Researcher: How does a binder grip a surface made mostly of β-strands, where backbone groups need hydrogen-bond partners and greasy valines and tryptophans lie among arginines and acidic residues? That is the problem posed by the DUF2917 domain-containing protein from Inhella gelatinilytica.

The target sequence is: MLQPRQVWRHRVQRAEKLSVRSGRLWLTREGSLDAPAEDRVLEAGQALFLREGQDWVVEALRPAVFDLRG

The starting nanobody is: QVQLVESGGGLVQAGGSLRLSCAASGFTSNIVILHWYRQAPGKEREWVAAIAYKGGYTHYADSVKGRFTISRDNAKNTVYLQMNSLKPEDTAVYYCNVNAAKPGELATQYWGQGTQVTVSA

Co-folded model of the target and the binder:
């Protein structure tokens, strides 16, 4: 769970799915040689696939509950 | 030592424009997100805008969308807030907020001293 405007830096160690149960998350990552930079806003019921080696910055735009599943 | 120095506030007539600056120093490579907040007299501090340190993606509070623009100058470690079409309701002390985190961590938040913006009718 993240409180409003908390920011978390998440280094993905193995492929996983981030699913928002409630609230609203803003996720950003920098680009690489193989992929452009990315910016996503997830609402409750939405999900994002995270790949090994990615470095995501996660901010709760509203109080947010999410899970991570490999 | 970490320092945030805001500038650019002042008195302006409704419909006018101001550009706020926030110079950040003493930070390493761990800055991840920068915000502007504001606090009007007698009200709770509210979030205004955000910019991602890398990638430059932005988000705005609904009350300022289309009127305010957050930007940054990477070479100077400076973040800006261009405020157009100002309204008396925008009167507040504006605060710069820097979020810094190592991988795997919750960010530490750093705050500037604030700069006063007053918009006269």
């Amino acid at each position: 769970m993240l409180q409003p405007r908390q920011v978390w830096r998440h280094r993905v160690q193995r492929a996983e799915k981030l699913s928002v149960r409630s609230g609203r998350l803003w996720l950003t990552r920098e680009g690489s040689l193989d992929a452009p930079a990315e910016d996503r806003v997830l609402e409750a019921g939405q999900a994002l696939f995270l790949r090994e080696g990615q470095d995501w910055v996660v901010e709760a735009l509203r109080p947010a509950v999410f899970d991570l599943r490999g | 030592q970490v320092q945030l120095v805001e500038s650019g506030g002042g008195l302006v007539q409704a419909g006018g424009s101001l550009r706020l600056s926030c110079a950040a120093s003493g930070f390493t490579s761990n800055i991840v997100i920068l915000h502007w907040y504001r606090q009007a007299p007698g009200k709770e501090r509210e979030w205004v805008a955000a910019i991602a340190y890398k990638g430059g993606y932005t988000h705005y509070a609904d009350s300022v969308k289309g009127r305010f623009t957050i930007s940054r100058d990477n070479a100077k470690n400076t973040v800006y807030l261009q405020m157009n079409s100002l309204k008396p309701e925008d009167t507040a002390v504006y605060y710069c907020n820097v979020n810094a985190a190592k991988p795997g961590e919750l960010a530490t938040q750093y705050w500037g001293q604030g700069t006063q913006v007053t918009v006269s009718a």

Modeller: Every structure and binding effect here comes from computation rather than measurement. Residues are numbered sequentially along each chain, not by an antibody scheme. Each trial mutates the template, meaning the best nanobody so far, and is compared with it.

Researcher: In CDR3, the binder's Gly104 pairs its backbone with that of target Arg9. What does G104H do?

Modeller: Predicted binding is about the same, so the template stays. His104 keeps the pairing, lies against target Arg11, and hydrogen-bonds to the Arg11 backbone and to Gln13. The binder's Tyr57 gains contacts too, yet none of this brings a clear benefit.

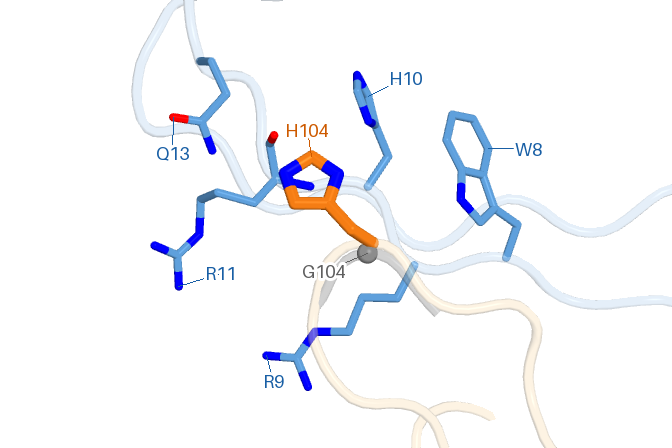
G104H beside target Arg9, Arg11 and Gln13, with the old side chain gray, the new one orange and target residues blue. Each close-up shows one of several predicted models, with close polar atoms joined by dashes; the text follows the consensus of the predictions, so the two can differ.

Researcher: Further along CDR3, Ala107 rests against target Val7, and their backbones are hydrogen-bonded. What about A107W?

Modeller: It comes out far behind in the prediction and is dropped. The nanobody can no longer be placed reliably on the target. An indole may be too bulky where the backbones run so close.

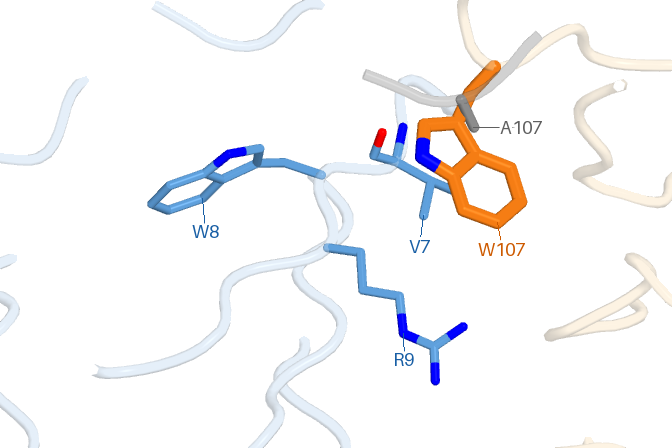
A107W with target Val7, Trp8 and Arg9.

Researcher: Its neighbour Leu106 leans on target Trp8. How does L106V fare?

Modeller: Predicted affinity hardly moves, and leucine stays. Valine touches target Gln6 instead, while the binder's Ile33 loses contact with target Glu59. Trading one neighbour for another seems to cost little here.

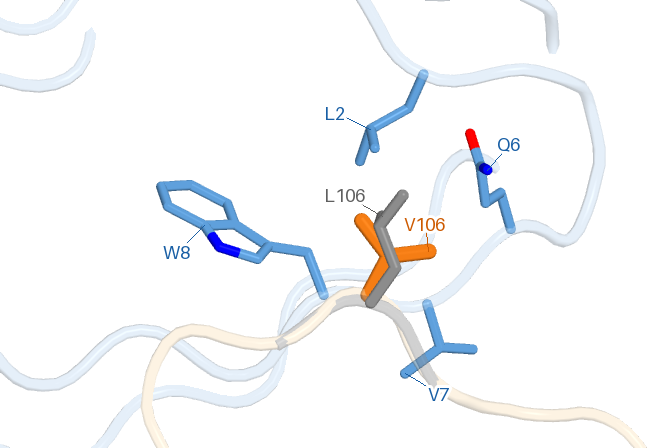
L106V near target Gln6, Val7 and Trp8.

Researcher: In CDR2, Tyr57 lies across target Ala37, Glu38 and Asp39 and hydrogen-bonds to the Ala37 backbone. What follows from Y57H?

Modeller: The two designs are level by the score, so the template is unchanged. Histidine retains only the Asp39 contact, which suggests that tyrosine's wider reach brings little net gain.

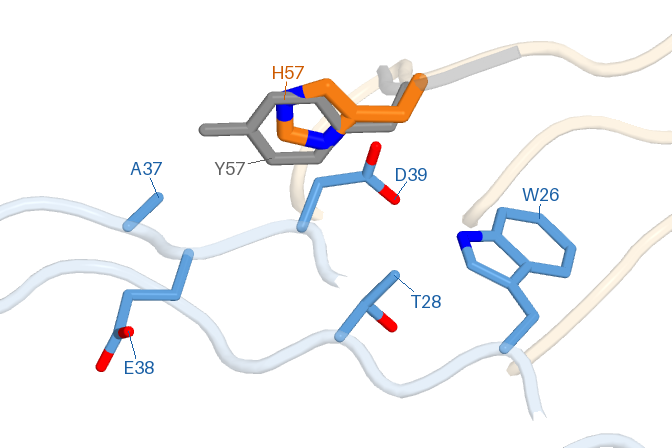
Y57H beside target Ala37, Glu38 and Asp39.

Researcher: Leu34 in CDR1 has no lasting contact with the target. Does L34M matter?

Modeller: Predicted binding is essentially unchanged, and the mutation is not kept. Methionine finds no steady partner on the target either, as one might expect of a conservative swap outside the contact surface.

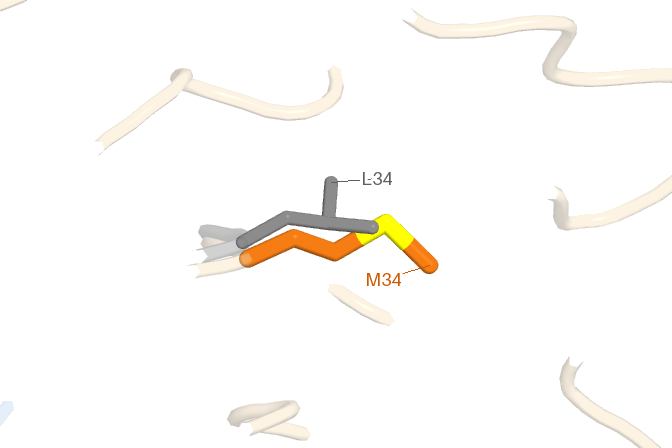
L34M, with no target residue near enough to be drawn.

Researcher: In CDR3, Pro103 sits against target Arg9, and Leu106 against target Trp8. What happens with P103I and L106I together?

Modeller: The pair ties with the template in the prediction and is set aside. Ile103 reaches target Arg11 as well as Arg9, and Ile106 stays on Trp8. The binder's Gly104 backbone gains a hydrogen bond to Trp8, while its Ile33 leaves target Glu59. These shifts may offset one another.

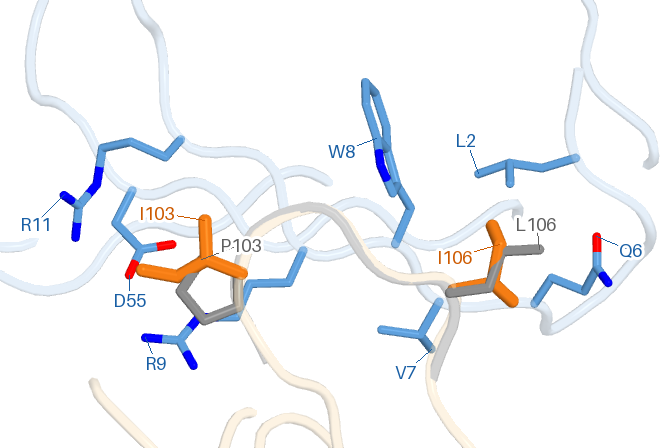
P103I and L106I with target Trp8, Arg9 and Arg11.

Researcher: Suppose P103I comes with Y57G, replacing both the proline on target Arg9 and the tyrosine spanning target Ala37 to Asp39?

Modeller: Predicted affinity rises, and both mutations enter the template. Ile103 again meets Arg9 and Arg11, Gly57 only grazes target Trp26 and Asp39, and the binder's Ile33 loses target Glu59. Isoleucine may suit the hydrocarbon stems of the arginines, and shedding the ring may let CDR2 settle more comfortably. Neither mutation appears alone, so the credit belongs to the pair.

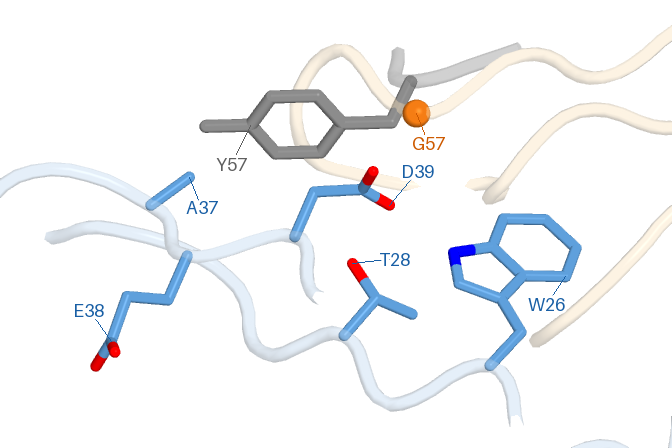
Y57G near target Trp26, Ala37, Glu38 and Asp39.

Researcher: The binder's Lys102 just brushes target Arg9, while Ile103 now covers Arg9 and Arg11. What do K102L and I103W give?

Modeller: There is no real change in predicted binding, and neither is carried forward. Leu102 remains marginal, and Trp103 adds target Asp55 to the arginine contacts. Extra hydrophobic bulk on this part of CDR3 apparently offers little.

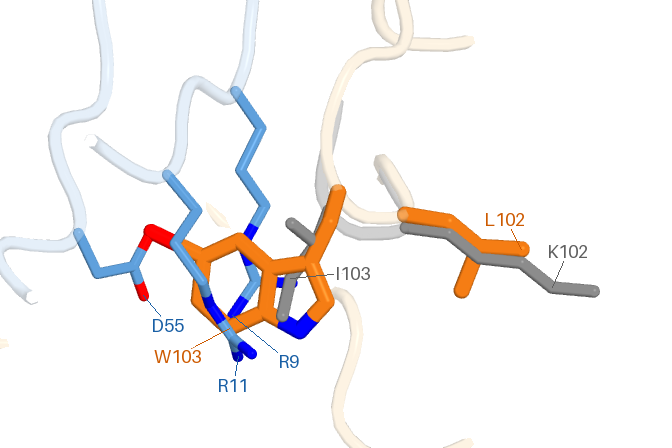
K102L and I103W with target Arg9, Arg11 and Asp55.

Researcher: The binder's Gly104 still pairs with the backbone of target Arg9. How about G104N?

Modeller: This design is superior by the score and becomes the template. Asn104 preserves the pairing and adds a hydrogen bond to the backbone of target Arg11. Histidine makes such a bond without benefit, so the bond alone is not the explanation. Perhaps the compact amide forms it with better geometry or less crowding.

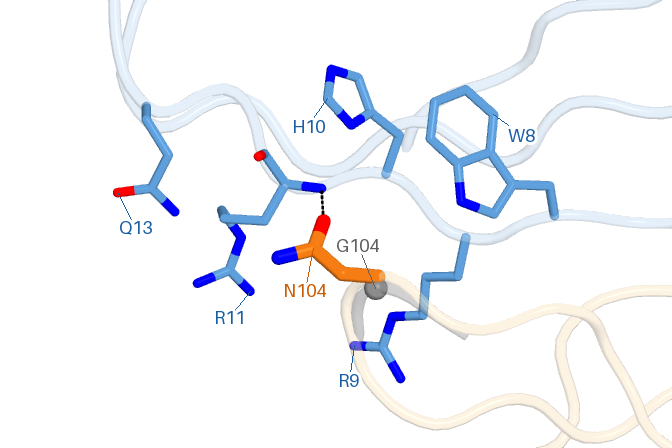
G104N alongside target Arg9, His10 and Arg11.

Researcher: Ala52 in CDR2 touches target Trp26, and Leu106 in CDR3 touches target Trp8. What is the effect of A52V with L106M?

Modeller: Predicted binding is weaker, so both are discarded. Val52 contacts target Trp26 and Thr28, Met106 spreads over target Leu2, Gln6 and Trp8, and the binder's Ile33 regains target Glu59. The added contacts do not explain the loss. A branched residue may crowd position 52, but the pair leaves that open.

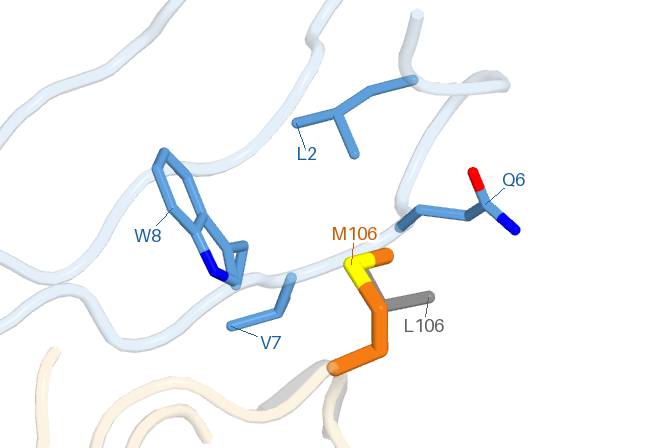
L106M among target Leu2, Gln6 and Trp8.

Researcher: And L106Y alone, putting a ring in place of the leucine on target Trp8?

Modeller: Predicted affinity holds steady, and the template keeps leucine. Tyrosine reaches target Leu2, Gln6 and Trp8, just as methionine does. The position seems to accept several sizes without rewarding broader coverage.

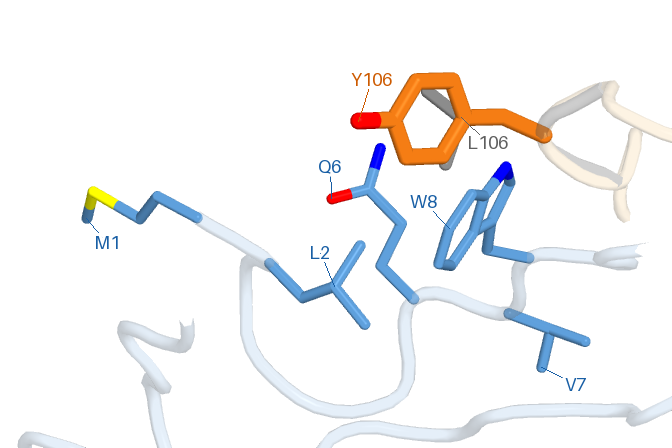
L106Y among target Leu2, Gln6 and Trp8.

Researcher: Val32 in CDR1 meets target Val57, and Gln109 in CDR3 hydrogen-bonds to the backbone of target Arg5. Where do V32Y and Q109D lead?

Modeller: The result is far inferior by the score and is rejected. No dependable binding arrangement emerges, so any reason is tentative. Tyrosine may overfill a snug contact between valines, and aspartate cannot donate a hydrogen bond as glutamine can.

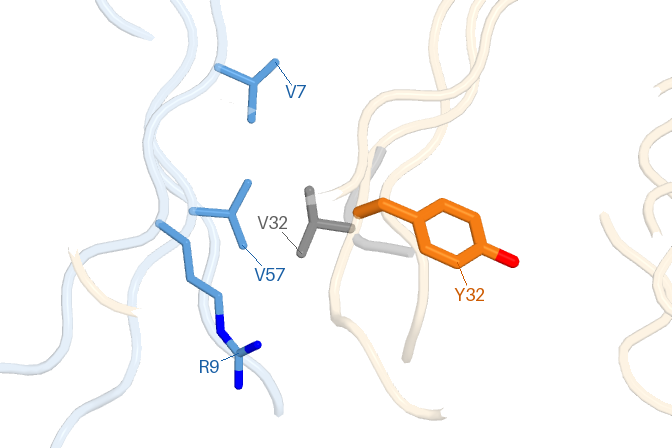
V32Y near target Val7, Arg9 and Val57.

Researcher: The binder's Gly57 makes only glancing contact with target Trp26 and Asp39. What does G57R do?

Modeller: Predicted affinity falls, and glycine stays. Arginine lies against Asp39 but forms no modelled salt bridge, and the binder's Ile33 returns to target Glu59. Confining a long, charged side chain without a well-placed partner may cost more than the contact repays.

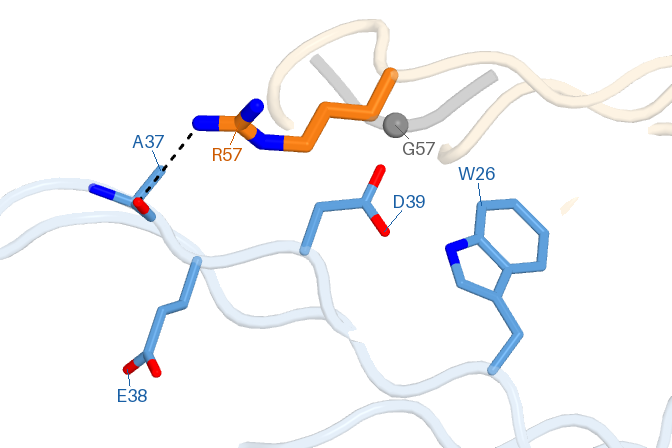
G57R beside target Trp26, Glu38 and Asp39.

Researcher: In CDR3, Ala101 touches target Arg9 and hydrogen-bonds to it through its own backbone, while Asn104 bonds to the target backbone at Arg9 and Arg11. What about A101D with N104L?

Modeller: Predicted binding is much weaker, and the template stands. Asp101 does form a salt bridge with Arg9, but the hydrogen bonds from both positions disappear. Leu104 scarcely reaches Arg9, and the binder's Ile103 slips off it, although its Ile33 regains target Glu59. A salt bridge seems a poor exchange for the loop's close fit along the strand.

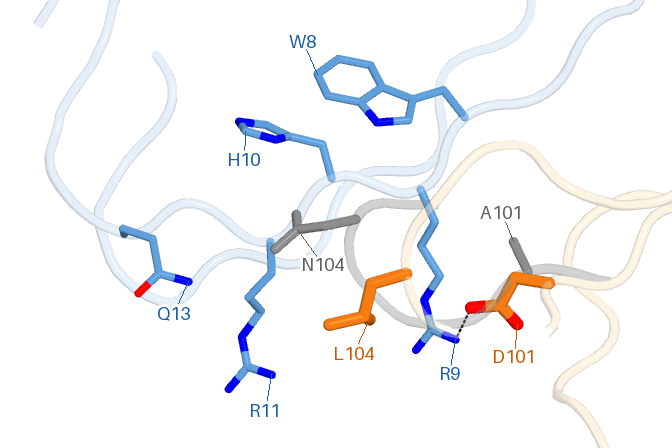
A101D and N104L with target Arg9, His10 and Arg11.

Researcher: Asn99, also in CDR3, rests on target Val7, and Ala101 holds target Arg9. How do N99T and A101E fare?

Modeller: They land far behind in the prediction and are dropped. The complex is too uncertain for its contacts to be read. Both designs with an acid at position 101 do badly despite the nearby arginine, which hints that alanine fits better, though each carries another mutation.

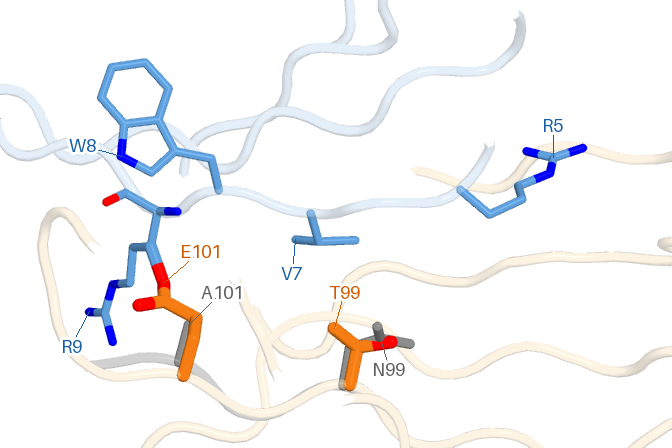
N99T and A101E near target Val7, Trp8 and Arg9.

Researcher: Lys54 in CDR2 forms a salt bridge with target Glu30, and the binder's Asn104 bonds to the backbone of target Arg9 and Arg11. What comes of K54I plus N104W?

Modeller: Predicted affinity falls sharply, so neither is kept. Trp104 retains those bonds, adds one from its backbone to target Trp8, and lies against target His10, Arg11 and Gln13. Ile54 still touches Glu30 but cannot pair with its charge. The lost salt bridge is a plausible cause, though the bulk of tryptophan could also contribute.

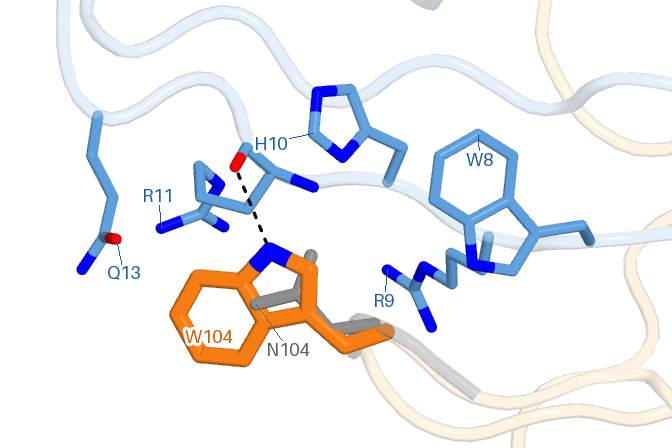
N104W alongside target Arg9, His10, Arg11 and Gln13.

Researcher: Gly56 in CDR2 has no steady target partner, and Leu106 in CDR3 sits on target Trp8. What happens with G56P and L106I?

Modeller: Predicted binding is stronger, and this becomes the template. Pro56 nestles against target Ala37, Glu38 and Asp39, the patch Tyr57 covers in the starting nanobody, and its backbone hydrogen-bonds to target Thr28. Ile106 touches target Gln6 and Trp8. The binder's Ile33 and His35 pick up target Glu59 and Arg5 respectively, although its Lys54 now sits near the like charge of target Arg9. Proline may hold CDR2 in a fitting shape, but its share is not isolated.

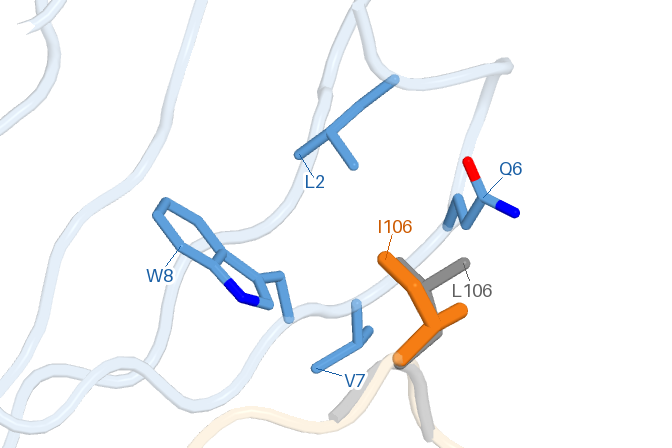
L106I near target Gln6, Val7 and Trp8.

Researcher: The binder's Ala52 now contacts target Trp26 and Thr28, and its Ala107 remains paired with target Val7. What do A52F and A107T do?

Modeller: By the score they are far inferior, and both alanines stay. Thr107 keeps the pairing and adds a hydrogen bond to the Val7 backbone. Phe52 leaves Trp26 and lies against target Thr28, Arg29, Glu30 and Val57. Meanwhile the binder's Pro56 loses its bond to Thr28, and its His35 and Lys54 come away from target Arg5 and Arg9. The ring may be pushing CDR2 out of place, though threonine cannot be cleared.

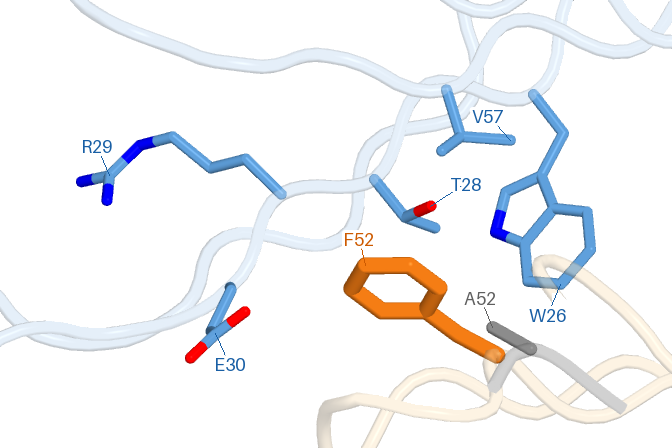
A52F among target Trp26, Thr28, Arg29, Glu30 and Val57.

Researcher: What about A52V with P56E? The alanine touches target Trp26 and Thr28, and the proline bonds to Thr28 and covers target Ala37 to Asp39.

Modeller: That design comes out behind in the prediction and is not adopted. Val52 only skims Trp26 and Thr28, Glu56 has no stable contact, and the binder's His35 and Lys54 again part from target Arg5 and Arg9. Glutamate may be repelled by target Glu38 and Asp39, and it lacks proline's rigidity, but valine could share the blame.

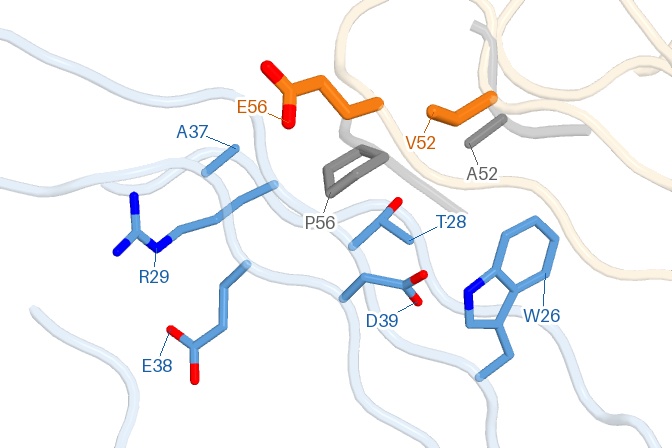
A52V and P56E with target Trp26, Thr28, Glu38 and Asp39.

Researcher: Which design is best overall?

Modeller: The one carrying G56P, Y57G, P103I, G104N and L106I. It comes out far ahead of the starting nanobody in the prediction, with a confidently modelled interface.

Its sequence is: QVQLVESGGGLVQAGGSLRLSCAASGFTSNIVILHWYRQAPGKEREWVAAIAYKGPGTHYADSVKGRFTISRDNAKNTVYLQMNSLKPEDTAVYYCNVNAAKINEIATQYWGQGTQVTVSA

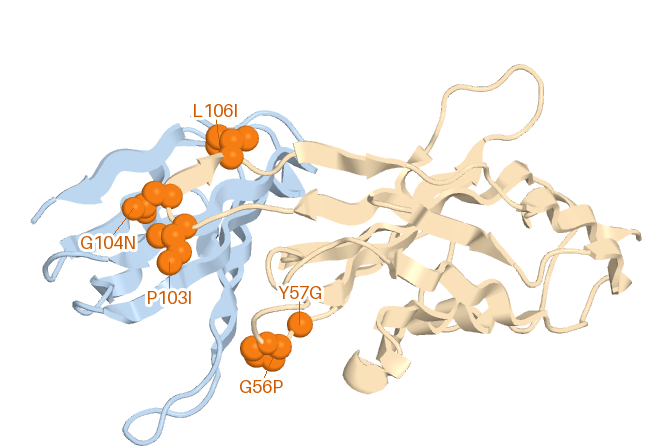
The whole final complex, with the target pale blue, the binder pale orange and side chains that differ from the start as orange spheres.

Researcher: So what does this target want from a binder?

Modeller: The predictions favor a CDR3 that follows the target strand from Val7 to Arg11, held by backbone hydrogen bonds from binder positions 101, 104, 105 and 107. They favor small alanines at 101 and 107 and the compact amide of asparagine at 104. Isoleucine at 103 fits against the target's arginines, while 106 tolerates several hydrophobic side chains.

In CDR2 they favor alanine at 52 against target Trp26 and Thr28, lysine at 54 near target Glu30, and proline then glycine at 56 and 57 beside the acidic patch, though much of that evidence comes from paired mutations. The binder's Val32 and Ile33 supply aliphatic contact with target Val57, and its His35 and His59, never varied here, hydrogen-bond to target Glu59 and Trp26.

The predictions argue against bulk at binder position 107, and probably at 32 and 52, and against acids at 56 or 101. They give no support for adding a charge merely because its opposite is nearby, or for gaining contacts at the expense of backbone hydrogen bonds.